The target is an EVE domain-containing protein from Micrococcales, possibly a single domain of it.

Target sequence: MAWYLCAISPNEPRNWQLCKERGLWGYTRGTPKCEAGDHLLFWIGKRGYIGYGLVTDMPRRPRSKADAPWAGGTDRFTAVVPMTVQVEIAEPVFLPFVNNVQQDTGFNTGQLQRGMSLVPNDAATRITARLLERYFEAQGEAEGSESPDRA

Starting minibinder sequence: QAEIIEELLRAAEELGGDELAQLLVDFLEAFQEVLSSDDPSSNSPAFKAEVIKILKKFIKAFRRRARRKKDREKFERVIELLEELIAEIQ

Predicted starting complex, target first:
Amino acid sequence: MAWYLCAISPNEPRNWQLCKERGLWGYTRGTPKCEAGDHLLFWIGKRGYIGYGLVTDMPRRPRSKADAPWAGGTDRFTAVVPMTVQVEIAEPVFLPFVNNVQQDTGFNTGQLQRGMSLVPNDAATRITARLLERYFEAQGEAEGSESPDRA
Amino acid sequence: QAEIIEELLRAAEELGGDELAQLLVDFLEAFQEVLSSDDPSSNSPAFKAEVIKILKKFIKAFRRRARRKKDREKFERVIELLEELIAEIQ
Repeated sequence: MAWYLCAISPNEPRNWQLCKERGLWGYTRGTPKCEAGDHLLFWIGKRGYIGYGLVTDMPRRPRSKADAPWAGGTDRFTAVVPMTVQVEIAEPVFLPFVNNVQQDTGFNTGQLQRGMSLVPNDAATRITARLLERYFEAQGEAEGSESPDRA
Repeated sequence: QAEIIEELLRAAEELGGDELAQLLVDFLEAFQEVLSSDDPSSNSPAFKAEVIKILKKFIKAFRRRARRKKDREKFERVIELLEELIAEIQ
């Protein structure tokens, strides 16, 4: 089981929404190396990590606009990765974009620019831990009363 | 540590389809790979502290679930195993 980094363009926010709605990740170059059962780790450029998902089927070539619903469609996207978003947080976990990202996460910022890069397991563990902390904090705020109120 | 993680994975799977249990499985599978590789990162105090912190968050979340579910005993078993794992990491 492997973790792959997926870079979301901050300039195309509608694309990320479509990914979540359709359960697809789009790839514009080459062939994705991930397999069903692998995980995708989502990074929004210049902002940080926003969530992760599970690859639900093998990567394939998109056959129609429905398979590549983003701008450019099948002309731009050469592969799609079926997936389900398992964790998403409201605000990205901000990490430095420069060389310090590798020190905090074990993952070099240059790799973020290359698309779907393999994430080392120690980095995946640390990043998922930080995402899960934010995820649990949001659930605690949504469930909790701000007063010690009634039973 | 590896034995407790395997037992935790089995206990989480018995919760069948529970979203929190699936999040725990995802985390533990990544962590188990670090331990299996004899990666020196697993002995880093900073790495251990990060893992312990999130395991404690899972315990809190599972305690909330245990209060409202018919599967209370299964959630409590997961909590017990998480506490044992934290003790082994420390």

Nothing here is measured: all structures and all effects on binding are computed predictions.

## Variant 1: positions 19, 26, 34 and 58

Our model suggests that Glu19Ser, Asp26Thr, Val34Asn and Phe58His together severely hinder recognition of the target. In the starting design, binder Glu19 hydrogen-bonds to target Tyr135, and binder Asp26 to target His39 and Gln86. Binder Val34 rests against target Asn121 and Asp122, and binder Phe58 against target Leu132 and Phe136. The variant cannot be placed reliably on the target, so its contacts are unknown. Making two hydrophobic side chains polar may contribute, and the starting design remains the working design.

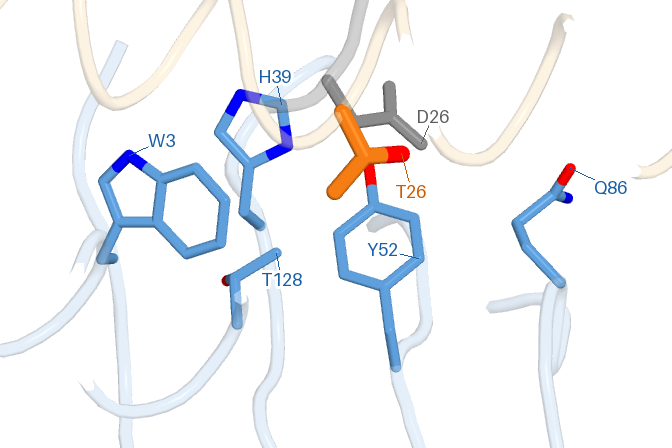
Asp26Thr near target Trp3, His39, Tyr52 and Gln86, with the old side chain in gray, the new one in orange and target residues in blue. These views use one predicted model apiece and draw its polar contacts as dashes; some don't hold up in repeat predictions, and the text doesn't count them.

## Variant 2: positions 47, 53, 57 and 58

The variant with Phe47Tyr, Lys53Tyr, Lys57Glu and Phe58Ile will presumably bind much more weakly than the working design. All lie in the binder's helix 3, where Phe47 meets target Asp122, Thr125 and Arg126, Lys53 forms a salt bridge with target Glu133, and Lys57 and Phe58 touch target Phe136. Again no dependable binding geometry emerges, leaving the cause unresolved. The mutations are dropped.

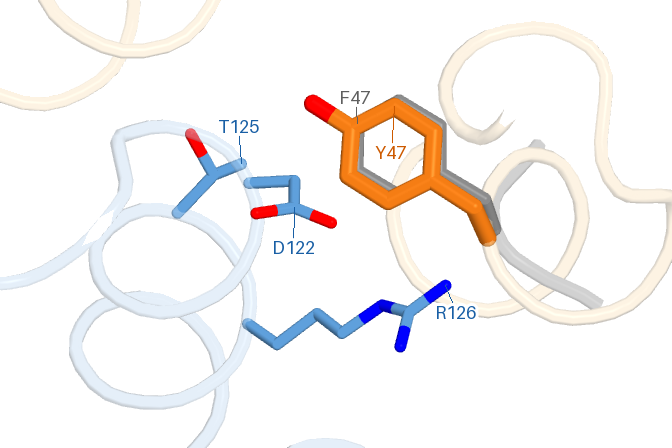
Phe47Tyr with target Asp122, Thr125 and Arg126.

## Variant 3: positions 29, 31, 47 and 54

Computationally, the binder carrying Glu29Val, Phe31Gly, Phe47Leu and Ile54Phe binds less favorably than the working design. The new Val29 and Phe54 keep their predecessors' partners. Binder Gly31 trades side-chain packing against target Thr125 for a backbone hydrogen bond, while binder Leu47 loses Thr125 altogether. Removing both rings around this threonine may loosen the fit, and glycine tends to destabilize helices. The set is not kept.

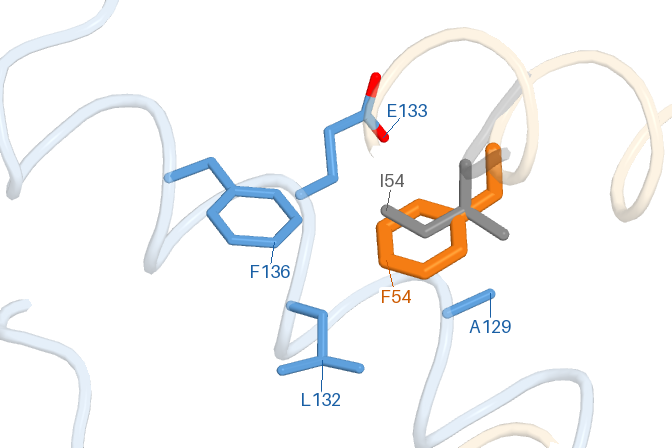
Ile54Phe with target Ala129, Leu132, Glu133 and Phe136.

## Variant 4: position 47

The predicted binding verdict for Phe47Tyr alone is a large deterioration. Binder Tyr47 meets the same target residues as phenylalanine, Asp122, Thr125 and Arg126, so the contacts do not explain the loss. The added hydroxyl may be crowded or lack a hydrogen-bond partner, which could also have affected variant 2. Phe47 stays.

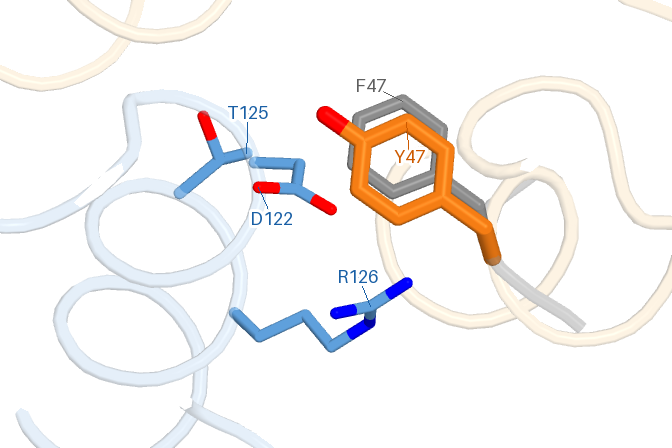
Phe47Tyr with target Asp122, Thr125 and Arg126.

## Variant 5: position 27

The Phe27Leu change seems to help predicted binding. In the binder's helix 2, Phe27 spans target Thr125, Ala129 and Leu132, whereas leucine lies against Thr128 and Ala129. Binder Ala30 now reaches target Ala124 and Thr125, and the backbone of binder Phe31 hydrogen-bonds to Thr125. The smaller side chain may let the helices settle closer together. This variant becomes the working design.

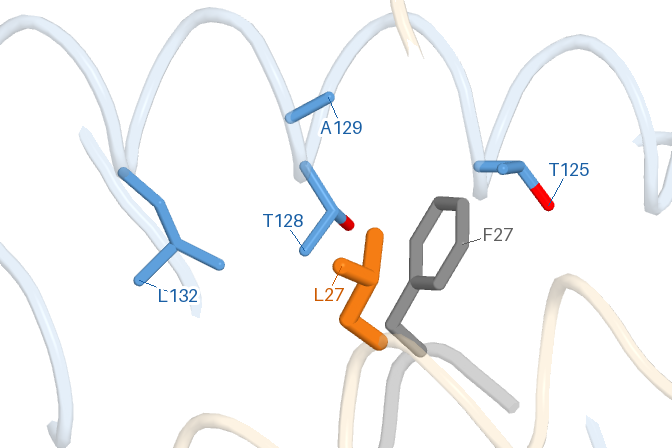
Phe27Leu with target Thr125, Thr128, Ala129 and Leu132.

## Variant 6: positions 27, 30, 33 and 34

Our model suggests that Leu27Phe, Ala30Leu, Glu33Ala and Val34Ala together enhance recognition of the target. The restored Phe27 regains its original contacts. Binder Leu30 keeps alanine's contacts with target Trp3, Ala124 and Thr125 and extends to Asn121 and Thr128. The binder's new Ala33 and Ala34 still touch target Asn121, and Ala34 also Asp122. Leucine plausibly fills space that alanine leaves empty, although its contribution is not isolated. All four mutations enter the working design.

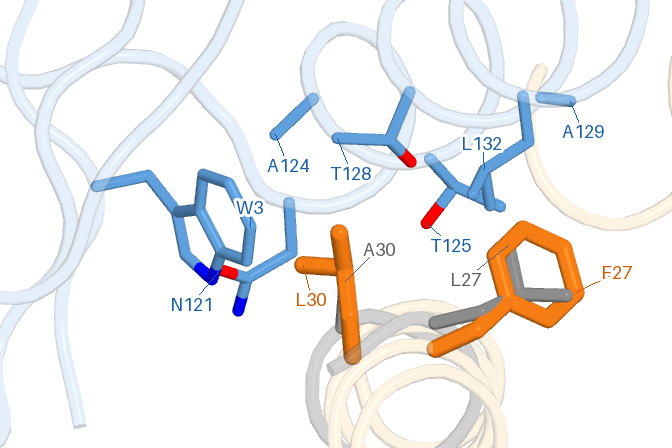
Ala30Leu and Leu27Phe with target Trp3, Asn121, Ala124, Thr125, Thr128, Ala129 and Leu132.

## Variant 7: positions 23, 31, 53 and 64

The variant with Leu23Val, Phe31Leu, Lys53Arg and Arg64Glu will presumably bind far more weakly than the working design. The shorter binder Val23 keeps target Val87 but loses Tyr135. Binder Glu64 replaces a salt bridge to target Glu143 with a pairing of negative charges. Either could be costly. Binder Arg53 preserves the salt bridge to target Glu133, and position 31 only grazes target Thr125 before and after. None is retained.

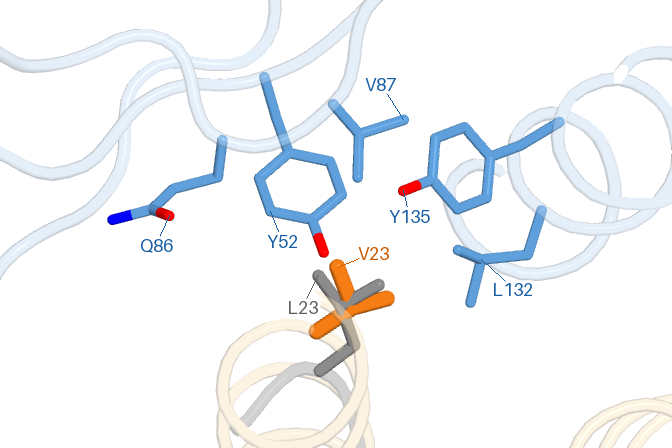
Leu23Val with target Gln86, Val87, Leu132 and Tyr135.

## Variant 8: positions 39, 41, 53 and 58

Computationally, the binder carrying Asp39His, Ser41Leu, Lys53Trp and Phe58Glu binds much less favorably than the working design. In the binder's loop, His39 replaces an unfavorable charge pairing with a hydrogen bond to target Asp122, and Leu41 bonds to that residue through its backbone. However, binder Trp53 gives up the salt bridge to target Glu133. Binder Glu58 loses target Leu132 and puts a charge against Phe136, a likely penalty on a hydrophobic surface. The set is discarded.

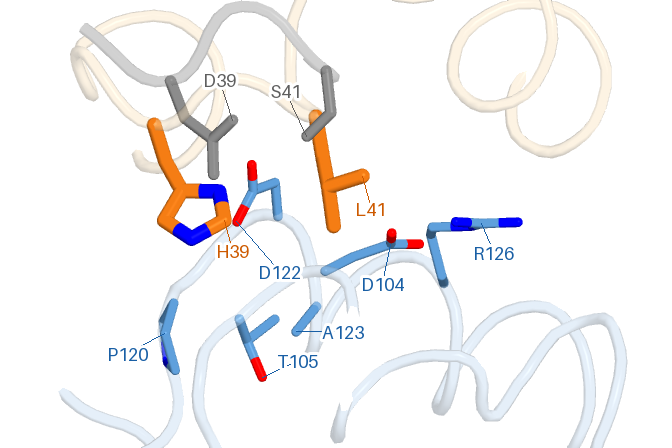
Asp39His and Ser41Leu with target Asp104, Pro120 and Asp122.

## Variant 9: position 50

For Glu50Asp, the predicted binding verdict is steady. Although shorter, binder Asp50 keeps the salt bridges to target Arg126 and Arg130, suggesting that either acid suits this positively charged patch. Elsewhere, binder Asp26 loses its hydrogen bond to target His39. The working design is unchanged.

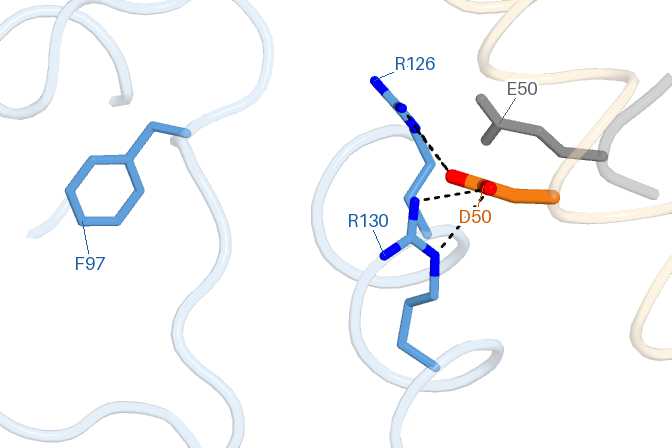
Glu50Asp with target Arg126 and Arg130.

## Variant 10: position 61

The Ala61Thr change seems to do little to predicted binding. Binder Ala61, in helix 3, only brushes target Phe136, while threonine makes fuller contact. The extra packing may be too peripheral to matter, and Ala61 stays.

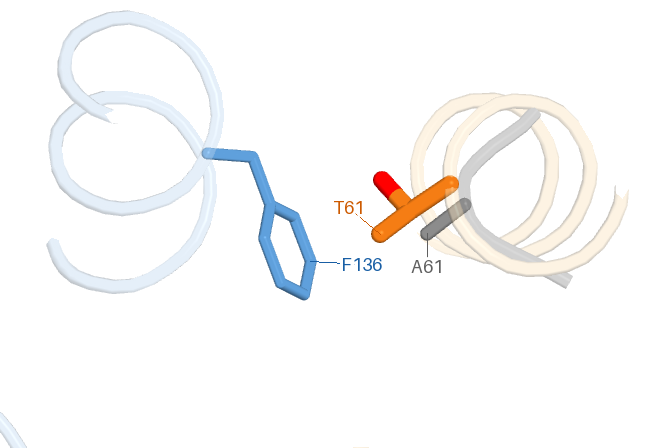
Ala61Thr with target Phe136.

## Variant 11: positions 34, 39, 47 and 53

Our model suggests that Ala34Gln, Asp39Tyr, Phe47Lys and Lys53Arg together hinder recognition of the target. Binder Gln34 leaves target Asn121 and Asp122 to hydrogen-bond with Thr125, and binder Tyr39 hardly reaches Asp122. Binder Lys47 gives up the ring's broad packing and only skims target Arg126, which is also positive. Binder Arg53 maintains its salt bridge, but binder Ser41 loses its hydrogen bond to target Asp122. Thinner coverage of this end of the target helix may explain the decline, and the set is dropped.

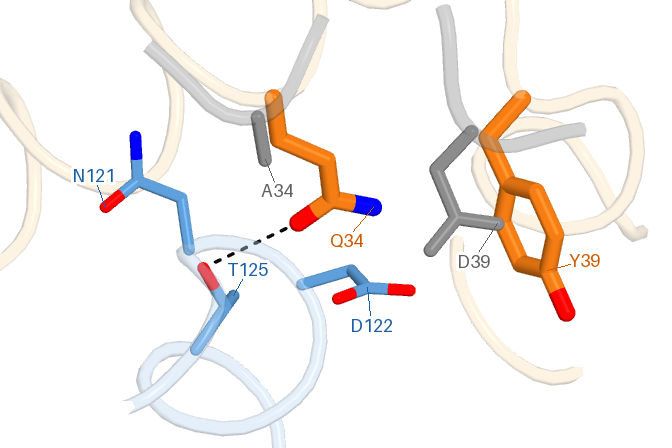
Ala34Gln and Asp39Tyr with target Asn121, Asp122 and Thr125.

## Variant 12: position 26

The Asp26Glu variant will presumably bind on par with the working design. The longer acid preserves the hydrogen bonds to target His39 and Gln86, so this site appears to tolerate the extra length. Binder Leu23 loses contact with target Tyr135 without evident cost. The mutation is not carried forward.

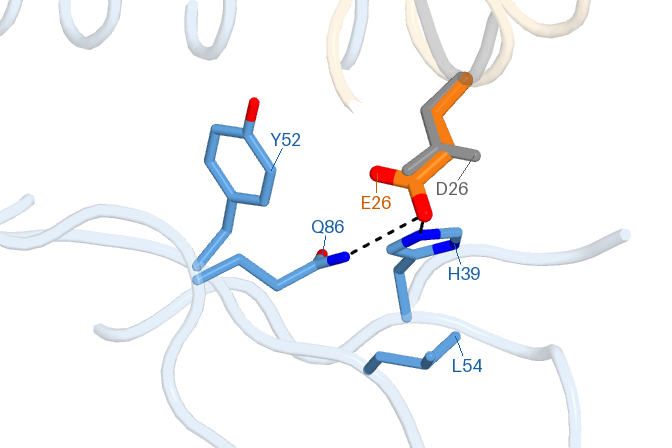
Asp26Glu with target His39, Tyr52 and Gln86.

## Variant 13: positions 31, 39, 53 and 57

Computationally, the binder carrying Phe31Met, Asp39Pro, Lys53Gln and Lys57Ile binds comparably to the working design. Binder Met31 stays marginal to the interface. Binder Pro39 withdraws from target Asp122, but binder Asp38 brings its own negative charge nearby. Binder Gln53 exchanges the salt bridge to target Glu133 for a hydrogen bond. Binder Ile57 adds Glu133 to its contact with target Phe136, while binder Ile54 loses Phe136. Gains and losses may cancel, and the working design stands.

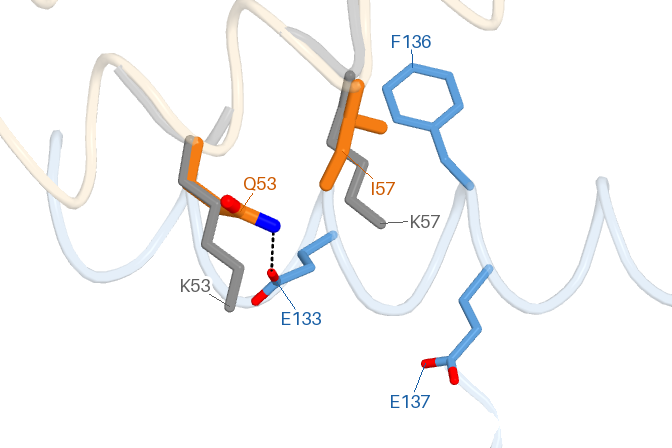
Lys57Ile and Lys53Gln with target Glu133 and Phe136.

## Variant 14: position 30

With Leu30Gln, the predicted binding verdict is sharply worsened. Binder Gln30 forms hydrogen bonds to target Trp3, Thr125 and the backbone of Asn121, but loses leucine's contact with Thr128. These bonds probably fail to repay the cost of stripping water from a polar amide. The site appears to prefer a hydrophobic side chain, and Leu30 stays.

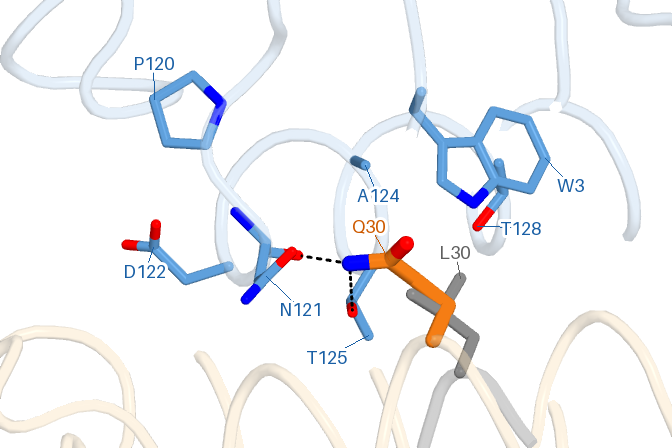
Leu30Gln with target Trp3, Asn121, Ala124, Thr125 and Thr128.

## Variant 15: positions 19, 26, 50 and 57

The combination of Glu19Arg, Asp26Thr, Glu50Asp and Lys57Ile seems to help predicted binding. In the working design, binder Glu19 has no lasting target contact, whereas the longer Arg19 hydrogen-bonds to target Tyr135 and the backbone of Gln86. Binder Thr26 gives up aspartate's hydrogen bonds and nestles against target Trp3 and His39. Binder Asp50 retains the salt bridge to target Arg126 but not Arg130, and binder Ile57 lies against target Glu133 and Phe136.

Glu50Asp is neutral alone and Lys57Ile appears in a neutral set, so positions 19 and 26 are plausible but unproven sources of the gain. The presence of Asp26Thr in variant 1 shows that a poor combination need not rule out each member. All four mutations join the working design.

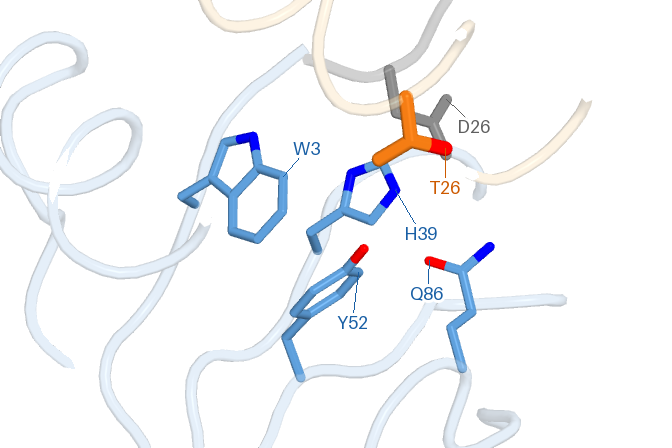
Asp26Thr with target Trp3, His39, Tyr52 and Gln86.

## Variant 16: positions 26, 27, 51 and 54

Our model suggests that Thr26Val, Phe27Thr, Val51Tyr and Ile54Val together greatly hinder recognition of the target. Binder Val26 keeps threonine's partners, and binder Tyr51 loses valine's faint contact with target Thr125. Binder Thr27 only grazes target Leu132, and binder Val54 retains target Ala129 but loses Leu132, Glu133 and Phe136. Shrinking positions 27 and 54 together probably hollows out the hydrophobic center of the interface. The set is not adopted.

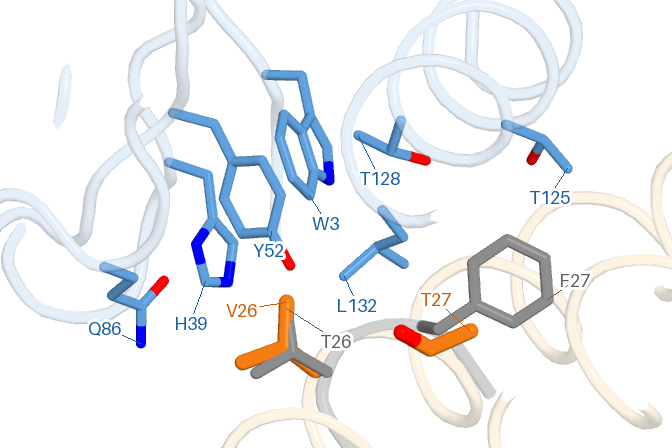
Thr26Val and Phe27Thr with target Trp3, His39, Thr125 and Leu132.

## The resulting design

Variant 15 is the best design overall, with a confidently modelled interface and predicted binding far better than at the start. It carries Glu19Arg, Asp26Thr, Ala30Leu, Glu33Ala, Val34Ala, Glu50Asp and Lys57Ile.

Final sequence: QAEIIEELLRAAEELGGDRLAQLLVTFLELFQAALSSDDPSSNSPAFKADVIKILKIFIKAFRRRARRKKDREKFERVIELLEELIAEIQ

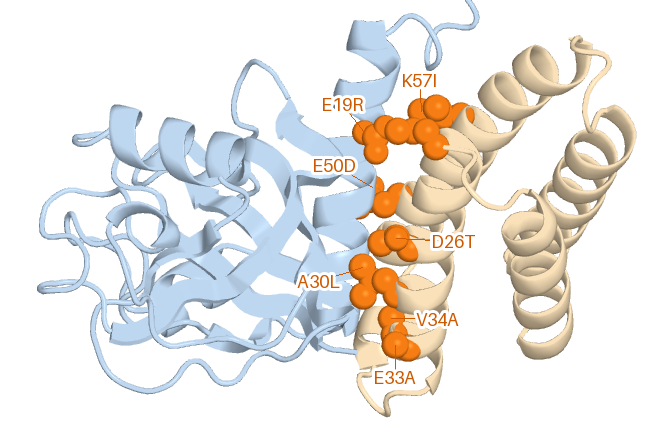
The final complex, with the target in pale blue, the binder in pale orange and side chains that differ from the start as orange spheres.

## What the predictions favor

The predictions favor hydrophobic coverage of the target helix from Asn121 to Phe136 by the binder's helices 2 and 3. Single mutations give the clearest support to leucine at binder position 30, beside target Trp3, and phenylalanine at 47, over target Asp122, Thr125 and Arg126. Position 27 accommodates phenylalanine or leucine. Binder Leu20, Leu23, Ile54, Ile57 and Phe58 cover the target patch around Leu132, Tyr135 and Phe136, while alanines at 33 and 34 suffice near target Asn121.

Around this center, the favored binder has arginine at 19 for hydrogen bonding, threonine at 26 against target Trp3 and His39, and an acid at 50 facing target Arg126. Binder Lys53 pairs with target Glu133, and binder Arg64 with the target's acidic tail, at Glu146 in the final model.

The clearest substitutions to avoid in the binder are glutamine at 30 and tyrosine at 47. On the weaker evidence of combined mutations, the predictions also disfavor small side chains at 27 and 54, polar ones at 58 and an acid at 64. Added hydrogen bonds appear to be a poor substitute for hydrophobic fit at the center of this interface.